# Shaping a minibinder against dihydroneopterin triphosphate diphosphatase

The target was dihydroneopterin triphosphate diphosphatase, an enzyme of bacterial folate synthesis. Its site combined a largely hydrophobic stretch of strands with a short piece of helix and several bordering loops.

Target sequence: MSTEPRVGTALIITKNNRVLLMKRKSPHGEGTWSTPGGHLDFGESPEDCAVREAREEVGVQASDVKFRAITNDIFASTGKHYLTIWMETIRFSGEPTINALDEVAAIGWFDWSELPQPLFLPFQNLLAGKCYPLSKEP

We began with an 88-residue minibinder that met this site with two helices and the loop between them.

Starting design: MKTEEEKEEEDIQRQQTFEQISELIEKLEEMVKRKDLSEERKQQFKIVILFLRKELEKLVKRMPPESRKEYEKKLKELDKRIKKAMKQ

This is the structural model for those sequences.
């Protein structure tokens, strides 16, 4: 198996100043909370990946997806390394639901001041401003 | 309503963002050159490079005229490097 970095996307969906999060089931980051997201498929654009993963995992059809940042995520405990392309949108249709029972244990809308714990490492990095472009203010 | 100081700070932030994203592109260019990288991973990194290049173009278009002209030159120089990386 190669030790080369992998590429994924994550989609920040916001409604009424809350963010849609899911509790990861397996195998990567099990039990931690993050946005919908996953691996970039062969030939797929980051925008299409973000939309596809949201549909597959939490059953929403996102649109007007825009680039937010990239985190460089090194998982010391597993030896995995990801570049995560963070996308964001406020426009979606459909009611969030657990659509991938083998990947999602729970979902919910959370106030930014009351995020669930623990958070998936890439989401921690994003919130800490450890991303490209760097954030000087929280 | 934005002050002149706020407008200047926003442009400085855009310039810093350009440079940080350009630096990330450089790192990805180095990754694409690795001999231990599979063709699938090379393609994925190339897609990310092109995605980021597109985002830099959007950023430059939002710059005021005095900065925009300088950063359009930087985009042209970056394009030369990206063209080489795409051949890897």
């Amino acid at each position: 198996m190669s030790t080369e970095p992998r590429v994924g996307t994550a989609l920040i969906i916001t409604k009424n100043n809350r963010v849609l999060l899911m509790k990861r089931k397996s195998p990567h980051g099990e039990g931690t909370w993050s946005t919908p997201g996953g691996h970039l498929d062969f030939g797929e654009s980051p925008e299409d990946c973000a939309v596809r993963e949201a549909r597959e995992e939490v059953g929403v059809q996102a649109s007007d997806v825009k680039f937010r940042a990239i985190t460089n995520d090194i998982f010391a405990s597993t030896g995995k390394h990801y570049l995560t392309i963070w996308m964001e949108t406020i426009r979606f249709s459909g009611e969030p639901t657990i659509n991938a029972l083998d990947e999602v244990a729970a979902i919910g809308w959370f106030d930014w001041s009351e995020l669930p714990q623990p958070l998936f490492l890439p989401f921690q990095n994003l919130l800490a401003g450890k991303c490209y472009p760097l954030s000087k203010e929280p | 309503m934005k002050t002149e100081e706020e407008k200047e700070e926003e442009d400085i932030q855009r310039q810093q963002t350009f440079e940080q994203i350009s630096e990330l592109i450089e790192k990805l260019e180095e990754m694409v050159k690795r001999k231990d990288l599979s063709e699938e991973r090379k393609q994925q990194f190339k897609i990310v490079i092109l995605f980021l290049r597109k985002e830099l173009e959007k950023l430059v278009k939002r710059m005021p005229p005095e900065s925009r002209k300088e950063y359009e030159k930087k985009l042209k120089e970056l394009d030369k490097r990206i063209k080489k990386a795409m051949k890897q």

Every structure and binding outcome here was predicted by computer, not measured. Each candidate was built on the best design so far, the current lead, and compared with it. Changes always refer to the binder.

## L28M and I47Q

In the binder's first helix, L28 grazed target L83, and in the second, I47 rested against target G43. Changing them to methionine and glutamine was disfavored by the calculation, so the starting design stayed. The candidate had no reliable placement on the target, leaving us no contacts to interpret.

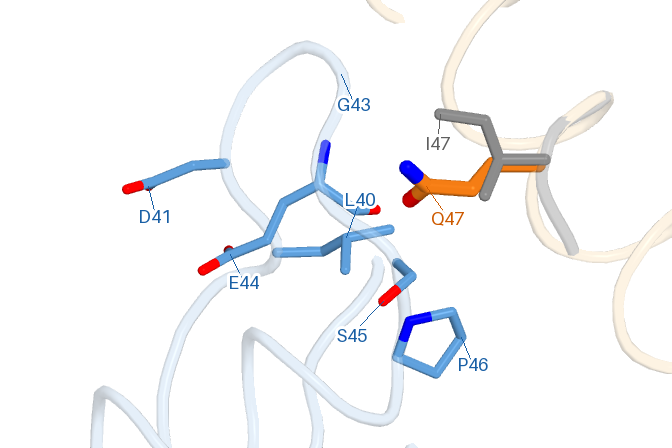
I47Q near target G43 and P46, with the candidate laid onto the earlier pose, the old side chain gray, the new one orange and target residues blue. These views use one predicted model apiece and draw its polar contacts as dashes; the description keeps to bonds found in a majority of the models.

## I21L

Next, I21, a first-helix residue lying against target Y132, became leucine. Predicted affinity was higher, and this became the current lead. L21 kept Y132 and also reached target F67. Leucine branches farther from the backbone, which probably helped it span the two aromatic rings.

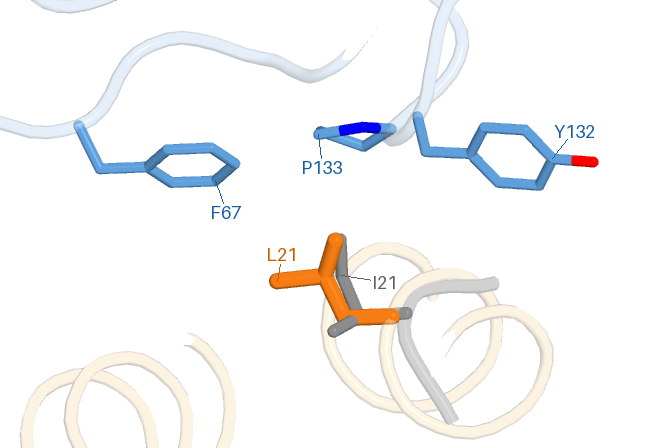
I21L with target F67, Y132 and P133.

## L21I and D36E

This candidate restored isoleucine where L21 bridged target F67 and Y132, and lengthened loop residue D36, which skimmed target E4. It ranked lower and was dropped. I21 only brushed F67, and E36 found no lasting partner. The loss was consistent with a preference for leucine, though D36E may have contributed.

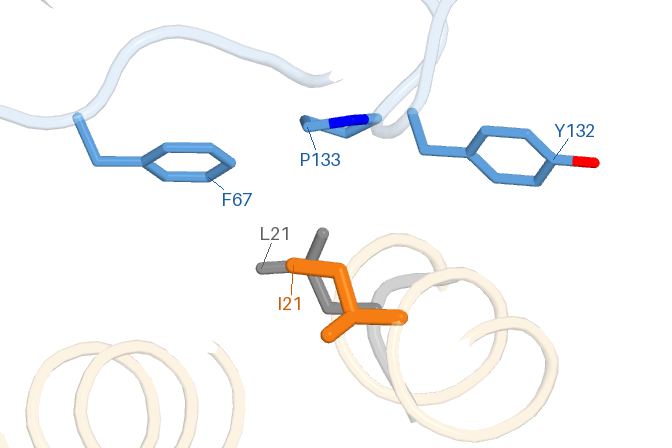
L21I with target F67, Y132 and P133.

## K27P and F51L

Proline replaced K27, which hydrogen-bonded from the first helix to target Y132. Leucine replaced F51, which sat in the second helix among target P46, E47, F67, I85 and M87. The modelled interface deteriorated, and neither change was kept. P27 made no stable contact, while L51 retained only F67 and I85. Proline may have strained the helix, or leucine may have underfilled the pocket.

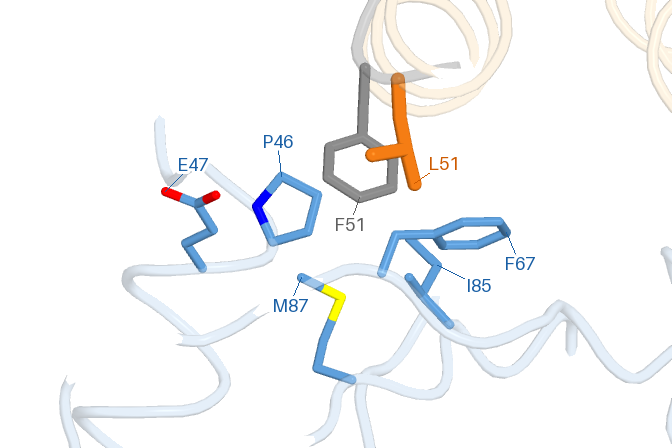
F51L among target P46, E47, F67, I85 and M87.

## K27E and Q43F

Here K27, the hydrogen-bond partner of target Y132, became glutamate, and second-helix Q43, lying against target F42, became phenylalanine. The calculation favored the pair, and both entered the current lead. E27 still bonded to Y132, F43 covered target F42 and G43, and binder E40 also met F42. Better nonpolar coverage of that loop was a plausible reason, but neither change was tested alone.

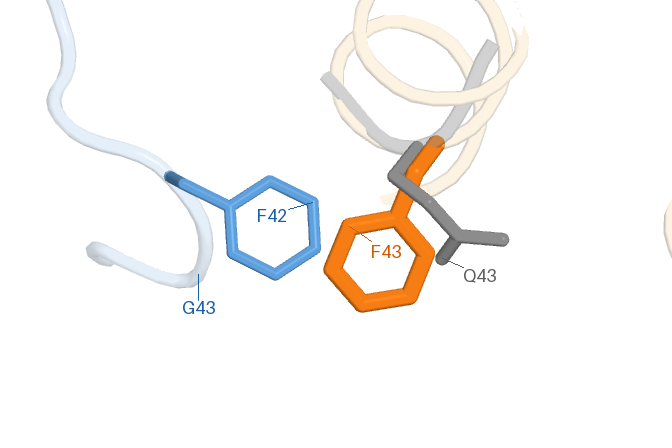
Q43F beside target F42 and G43.

## L37V

In the binder's loop, L37 leaned on target E4. Shortening it to valine brought a large predicted loss, so leucine stayed. V37 still touched E4, but binder S38 lost its hydrogen bonds to that residue, and binder E27 lost its bond to target Y132. The loop may have settled differently in this particular design.

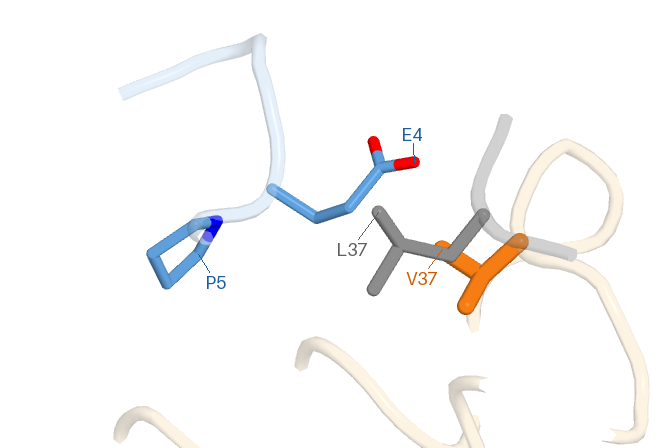
L37V near target E4 and P5.

## F43L and F51E

Both phenylalanines were exchanged together: F43, over target F42 and G43, for leucine, and F51, in the pocket around target F67 and I85, for glutamate. This candidate ranked far lower and was discarded. No dependable binding arrangement emerged. Burying a negative charge near target E47 would be costly, although F43L could have shared the blame.

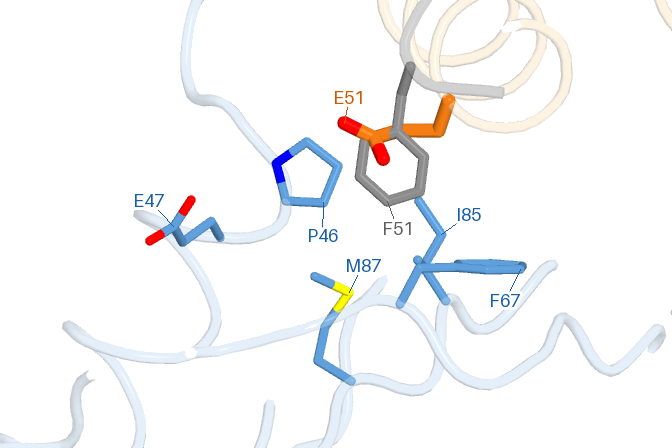
F51E with target P46, E47, F67, I85 and M87.

## F45Y

Second-helix F45, nestled against target P5, V7 and L83, received a hydroxyl group. Predicted affinity was essentially unchanged, and the current lead stood. Y45 hydrogen-bonded to the P5 backbone and kept V7, but left L83. Binder S38 and E27 lost their hydrogen bonds to the target, so gains and losses may have cancelled.

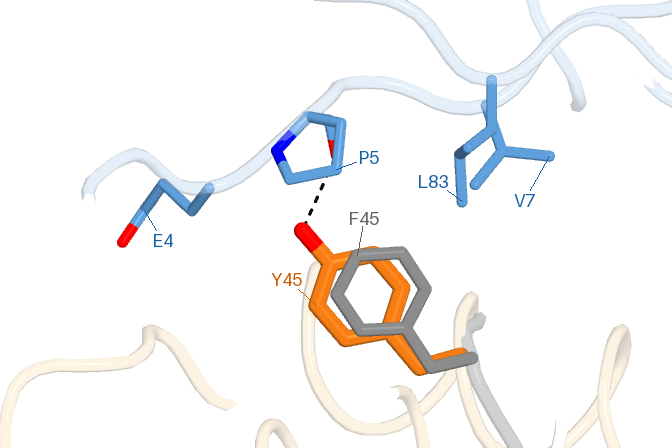
F45Y with target E4, P5, V7 and L83.

## R34E

Loop residue R34, in only glancing contact with target P5, had its charge reversed. The calculation disfavored this, and arginine remained. E34 had no consistent partner, and contacts with target L83, Y132 and P133 were lost elsewhere. Repulsion from target E4 was possible, but the contacts did not establish a cause.

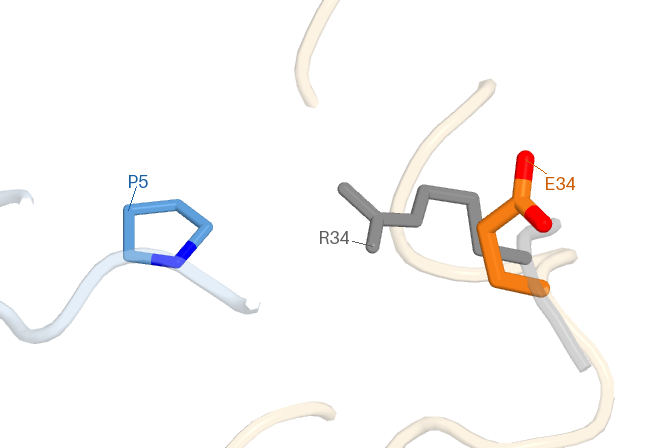
R34E near target P5.

## T17A

In the first helix, T17 sat against target P133 and was trimmed to alanine. The modelled interface improved, giving us a new current lead. A17 kept P133 and binder L21 now reached it too, although binder E27's bond to target Y132 disappeared. The smaller, helix-friendly residue probably allowed a closer fit.

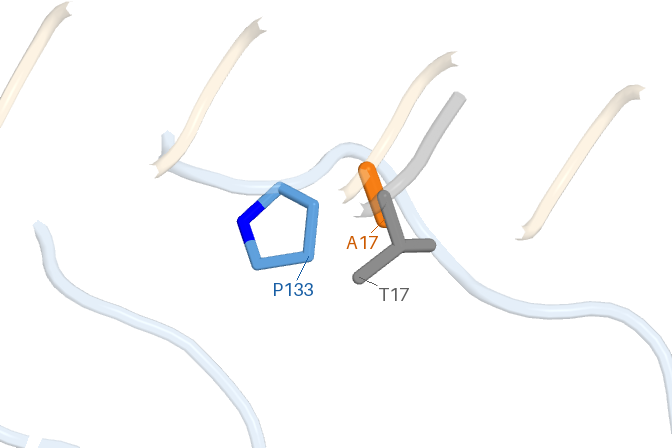
T17A beside target P133.

## F51Y

We then came to tyrosine in place of F51, whose ring touched target P46, E47, F67, I85 and M87. Predicted affinity was much lower, and the change was rejected. Y51 lost M87 and gained no hydrogen bond to the target. The pocket apparently had little room for an unpaired polar group.

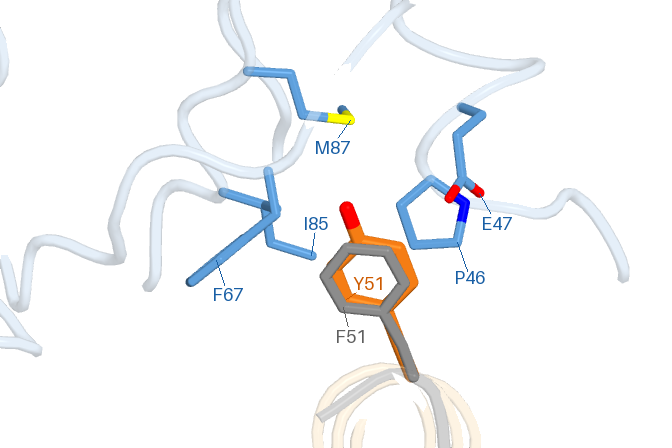
F51Y among target P46, E47, F67, I85 and M87.

## S38A

Loop residue S38 hydrogen-bonded to target E4, and alanine removed its hydroxyl. The candidate ranked about level with the current lead, which was retained. A38 had no persistent target contact, suggesting that this bond contributed little, perhaps because water could replace it.

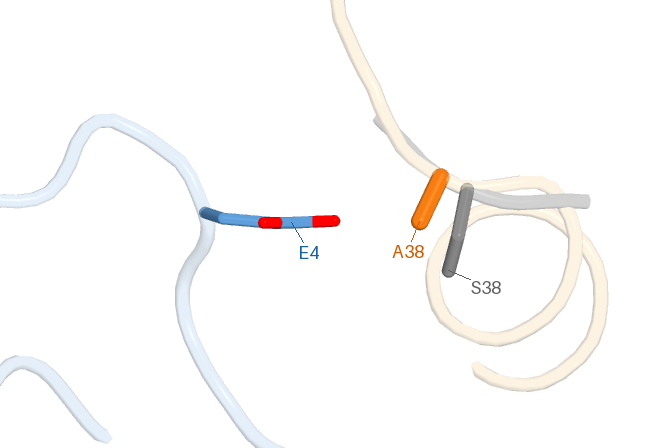
S38A near target E4.

## L28F and R41Y

Phenylalanine replaced L28, which just reached target L83. Tyrosine replaced second-helix R41, which formed a salt bridge with target E4 and a hydrogen bond to the P5 backbone, while lying near the like-charged target R6. The calculation strongly disfavored the pair, and it was dropped. F28 pressed against L83, and Y41 touched E4 and R6 without arginine's polar bonds. Binder F45 lost target V7 and binder V48 lost target I85, so the added rings may have pried the second helix away.

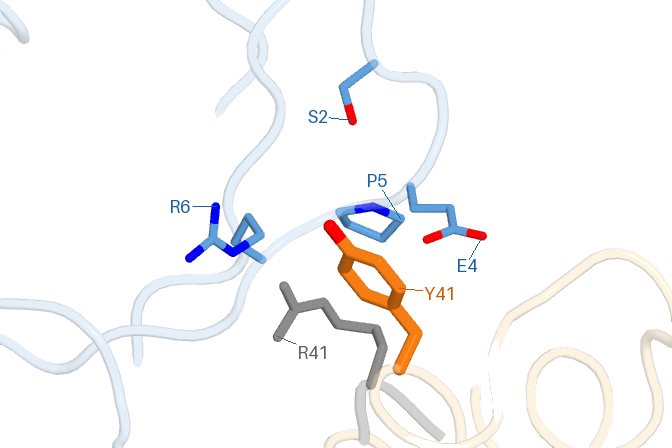
R41Y with target S2, E4, P5 and R6.

## L21I and F43Q

Two positions returned to their starting residues: L21, against target F67, Y132 and P133, and F43, against target F42 and G43. The result was a predicted loss, so the current lead held. I21 kept only P133, and Q43 only F42. Thinner nonpolar coverage at either place could have been responsible.

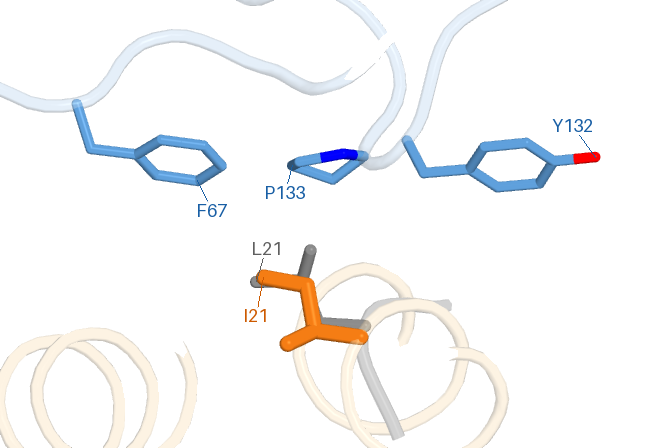
L21I alongside target F67, Y132 and P133.

## L21A and Q44L

Alanine replaced L21 at the patch of target F67, Y132 and P133, while leucine replaced second-helix Q44, which hydrogen-bonded to the backbone of target L40. The candidate ranked much lower and went no further. The calculation could not place it with confidence. Removing both a hydrophobic contact and a polar anchor may have been too much.

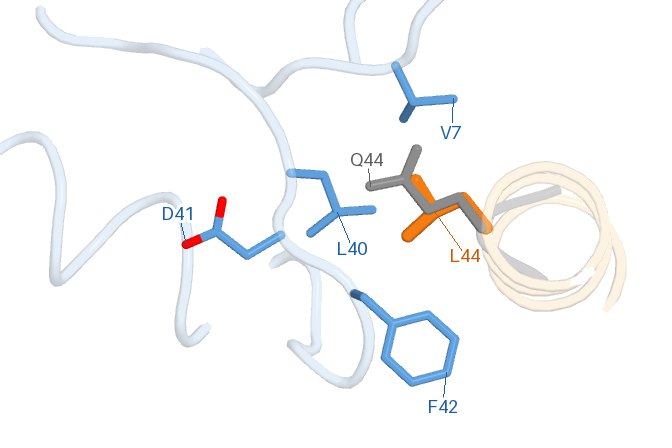
Q44L near target V7, L40, D41 and F42.

## L21Y and E55D

This time L21, bridging target F67, Y132 and P133, grew to tyrosine, and second-helix E55, against target F67, shrank to aspartate. Predicted affinity was lower, and both changes were set aside. The binder shifted: Y21 kept Y132 and P133 but lost F67, D55 made only faint contacts, and binder Q20 lost its bond to the backbone of target L134. The larger ring may have forced the move, though it was not tested alone.

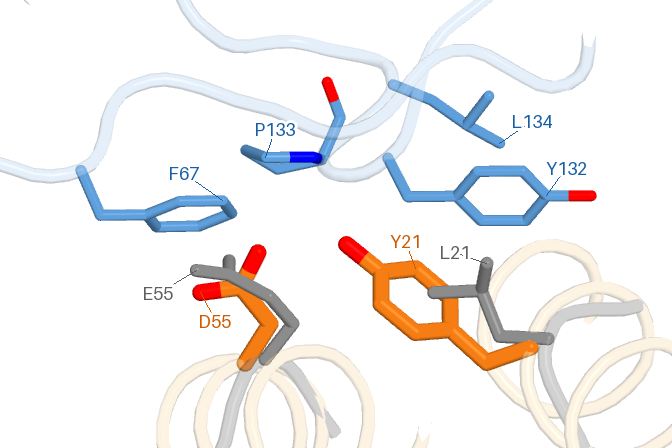
L21Y and E55D near target F67, Y132, P133 and L134, with the old binder laid onto the new pose.

## R41A and F45Y

Alanine replaced R41, which bonded to target E4 and the P5 backbone beside target R6. Tyrosine replaced F45, which touched target P5, V7 and L83. Together they gave a predicted gain and became the current lead. A41 still touched E4, Y45 took over hydrogen bonding to the P5 backbone, and binder Q44 reached target V7.

Since F45Y alone had been neutral in an earlier lead, removing arginine may have freed room for tyrosine and eased repulsion from target R6. R41A was never tested by itself.

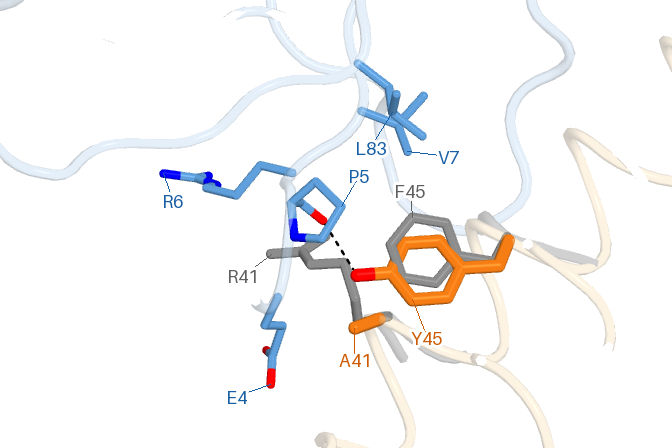
R41A and F45Y with target E4, P5, R6, V7 and L83.

## Q44I

Q44, which touched target V7 and bonded to the backbone of target L40, became isoleucine. The modelled interface deteriorated, so glutamine stayed. I44 kept V7, but its side chain could not hydrogen-bond, which probably explained the loss.

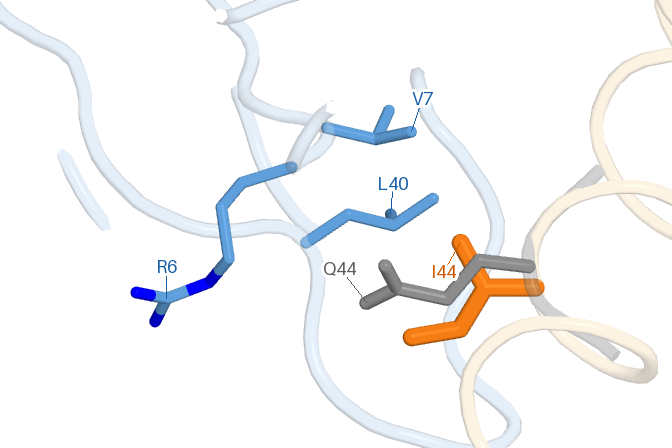
Q44I near target R6, V7 and L40.

## L37V

Loop residue L37, still against target E4, was again shortened to valine. Predicted affinity was about the same, and the change was not adopted. V37 touched E4 as it had before, but this time no other contacts were lost. Its earlier penalty therefore seemed to depend on the surrounding sequence.

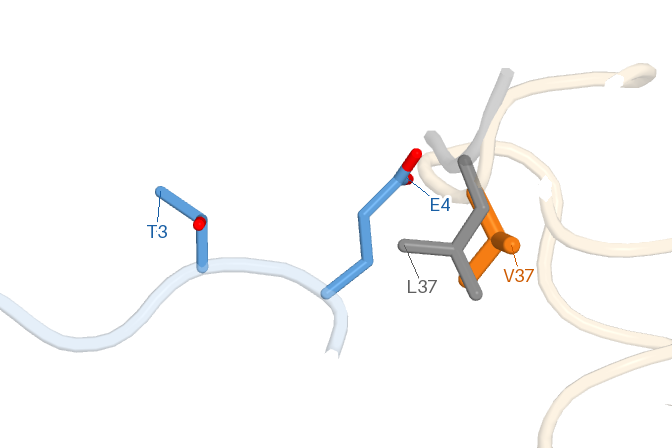
L37V beside target T3 and E4.

## The resulting design and what the target asked for

The best design overall carried T17A, I21L, K27E, R41A, Q43F and F45Y. It ranked far higher than the start, with a confidently predicted interface.

Final design: MKTEEEKEEEDIQRQQAFEQLSELIEELEEMVKRKDLSEEAKFQYKIVILFLRKELEKLVKRMPPESRKEYEKKLKELDKRIKKAMKQ

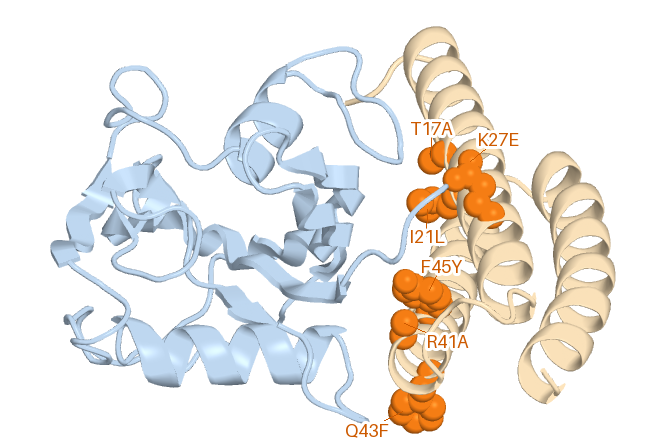
The whole final complex, target pale blue and binder pale orange, with side chains that differ from the start as orange spheres.

The predictions favored a hydrophobic centre with closely matched shapes. Binder position 51 did best with phenylalanine in the pocket around target F67, I85 and M87. Position 21 favored leucine across target F67, Y132 and P133, helped by a small alanine at 17. Binder L24, V48 and L52, never varied, covered target V7, I70 and I85. Phenylalanine at 43 covered the target's F42 loop, though its benefit was not separated from that of K27E.

Around that centre, the predictions favored polar groups that met the target's backbone: glutamine at binder position 44 for target L40, and tyrosine at 45 for target P5 when paired with alanine at 41. Side-chain bonds from binder positions 27 and 38 appeared dispensable.

The predictions argued against polar groups at binder position 51, a nonpolar residue at 44, a negative charge at 34, and bulky rings at 28 and 41 together. They also favored judging each change in context, since the same substitution could fare differently as the rest of the binder changed.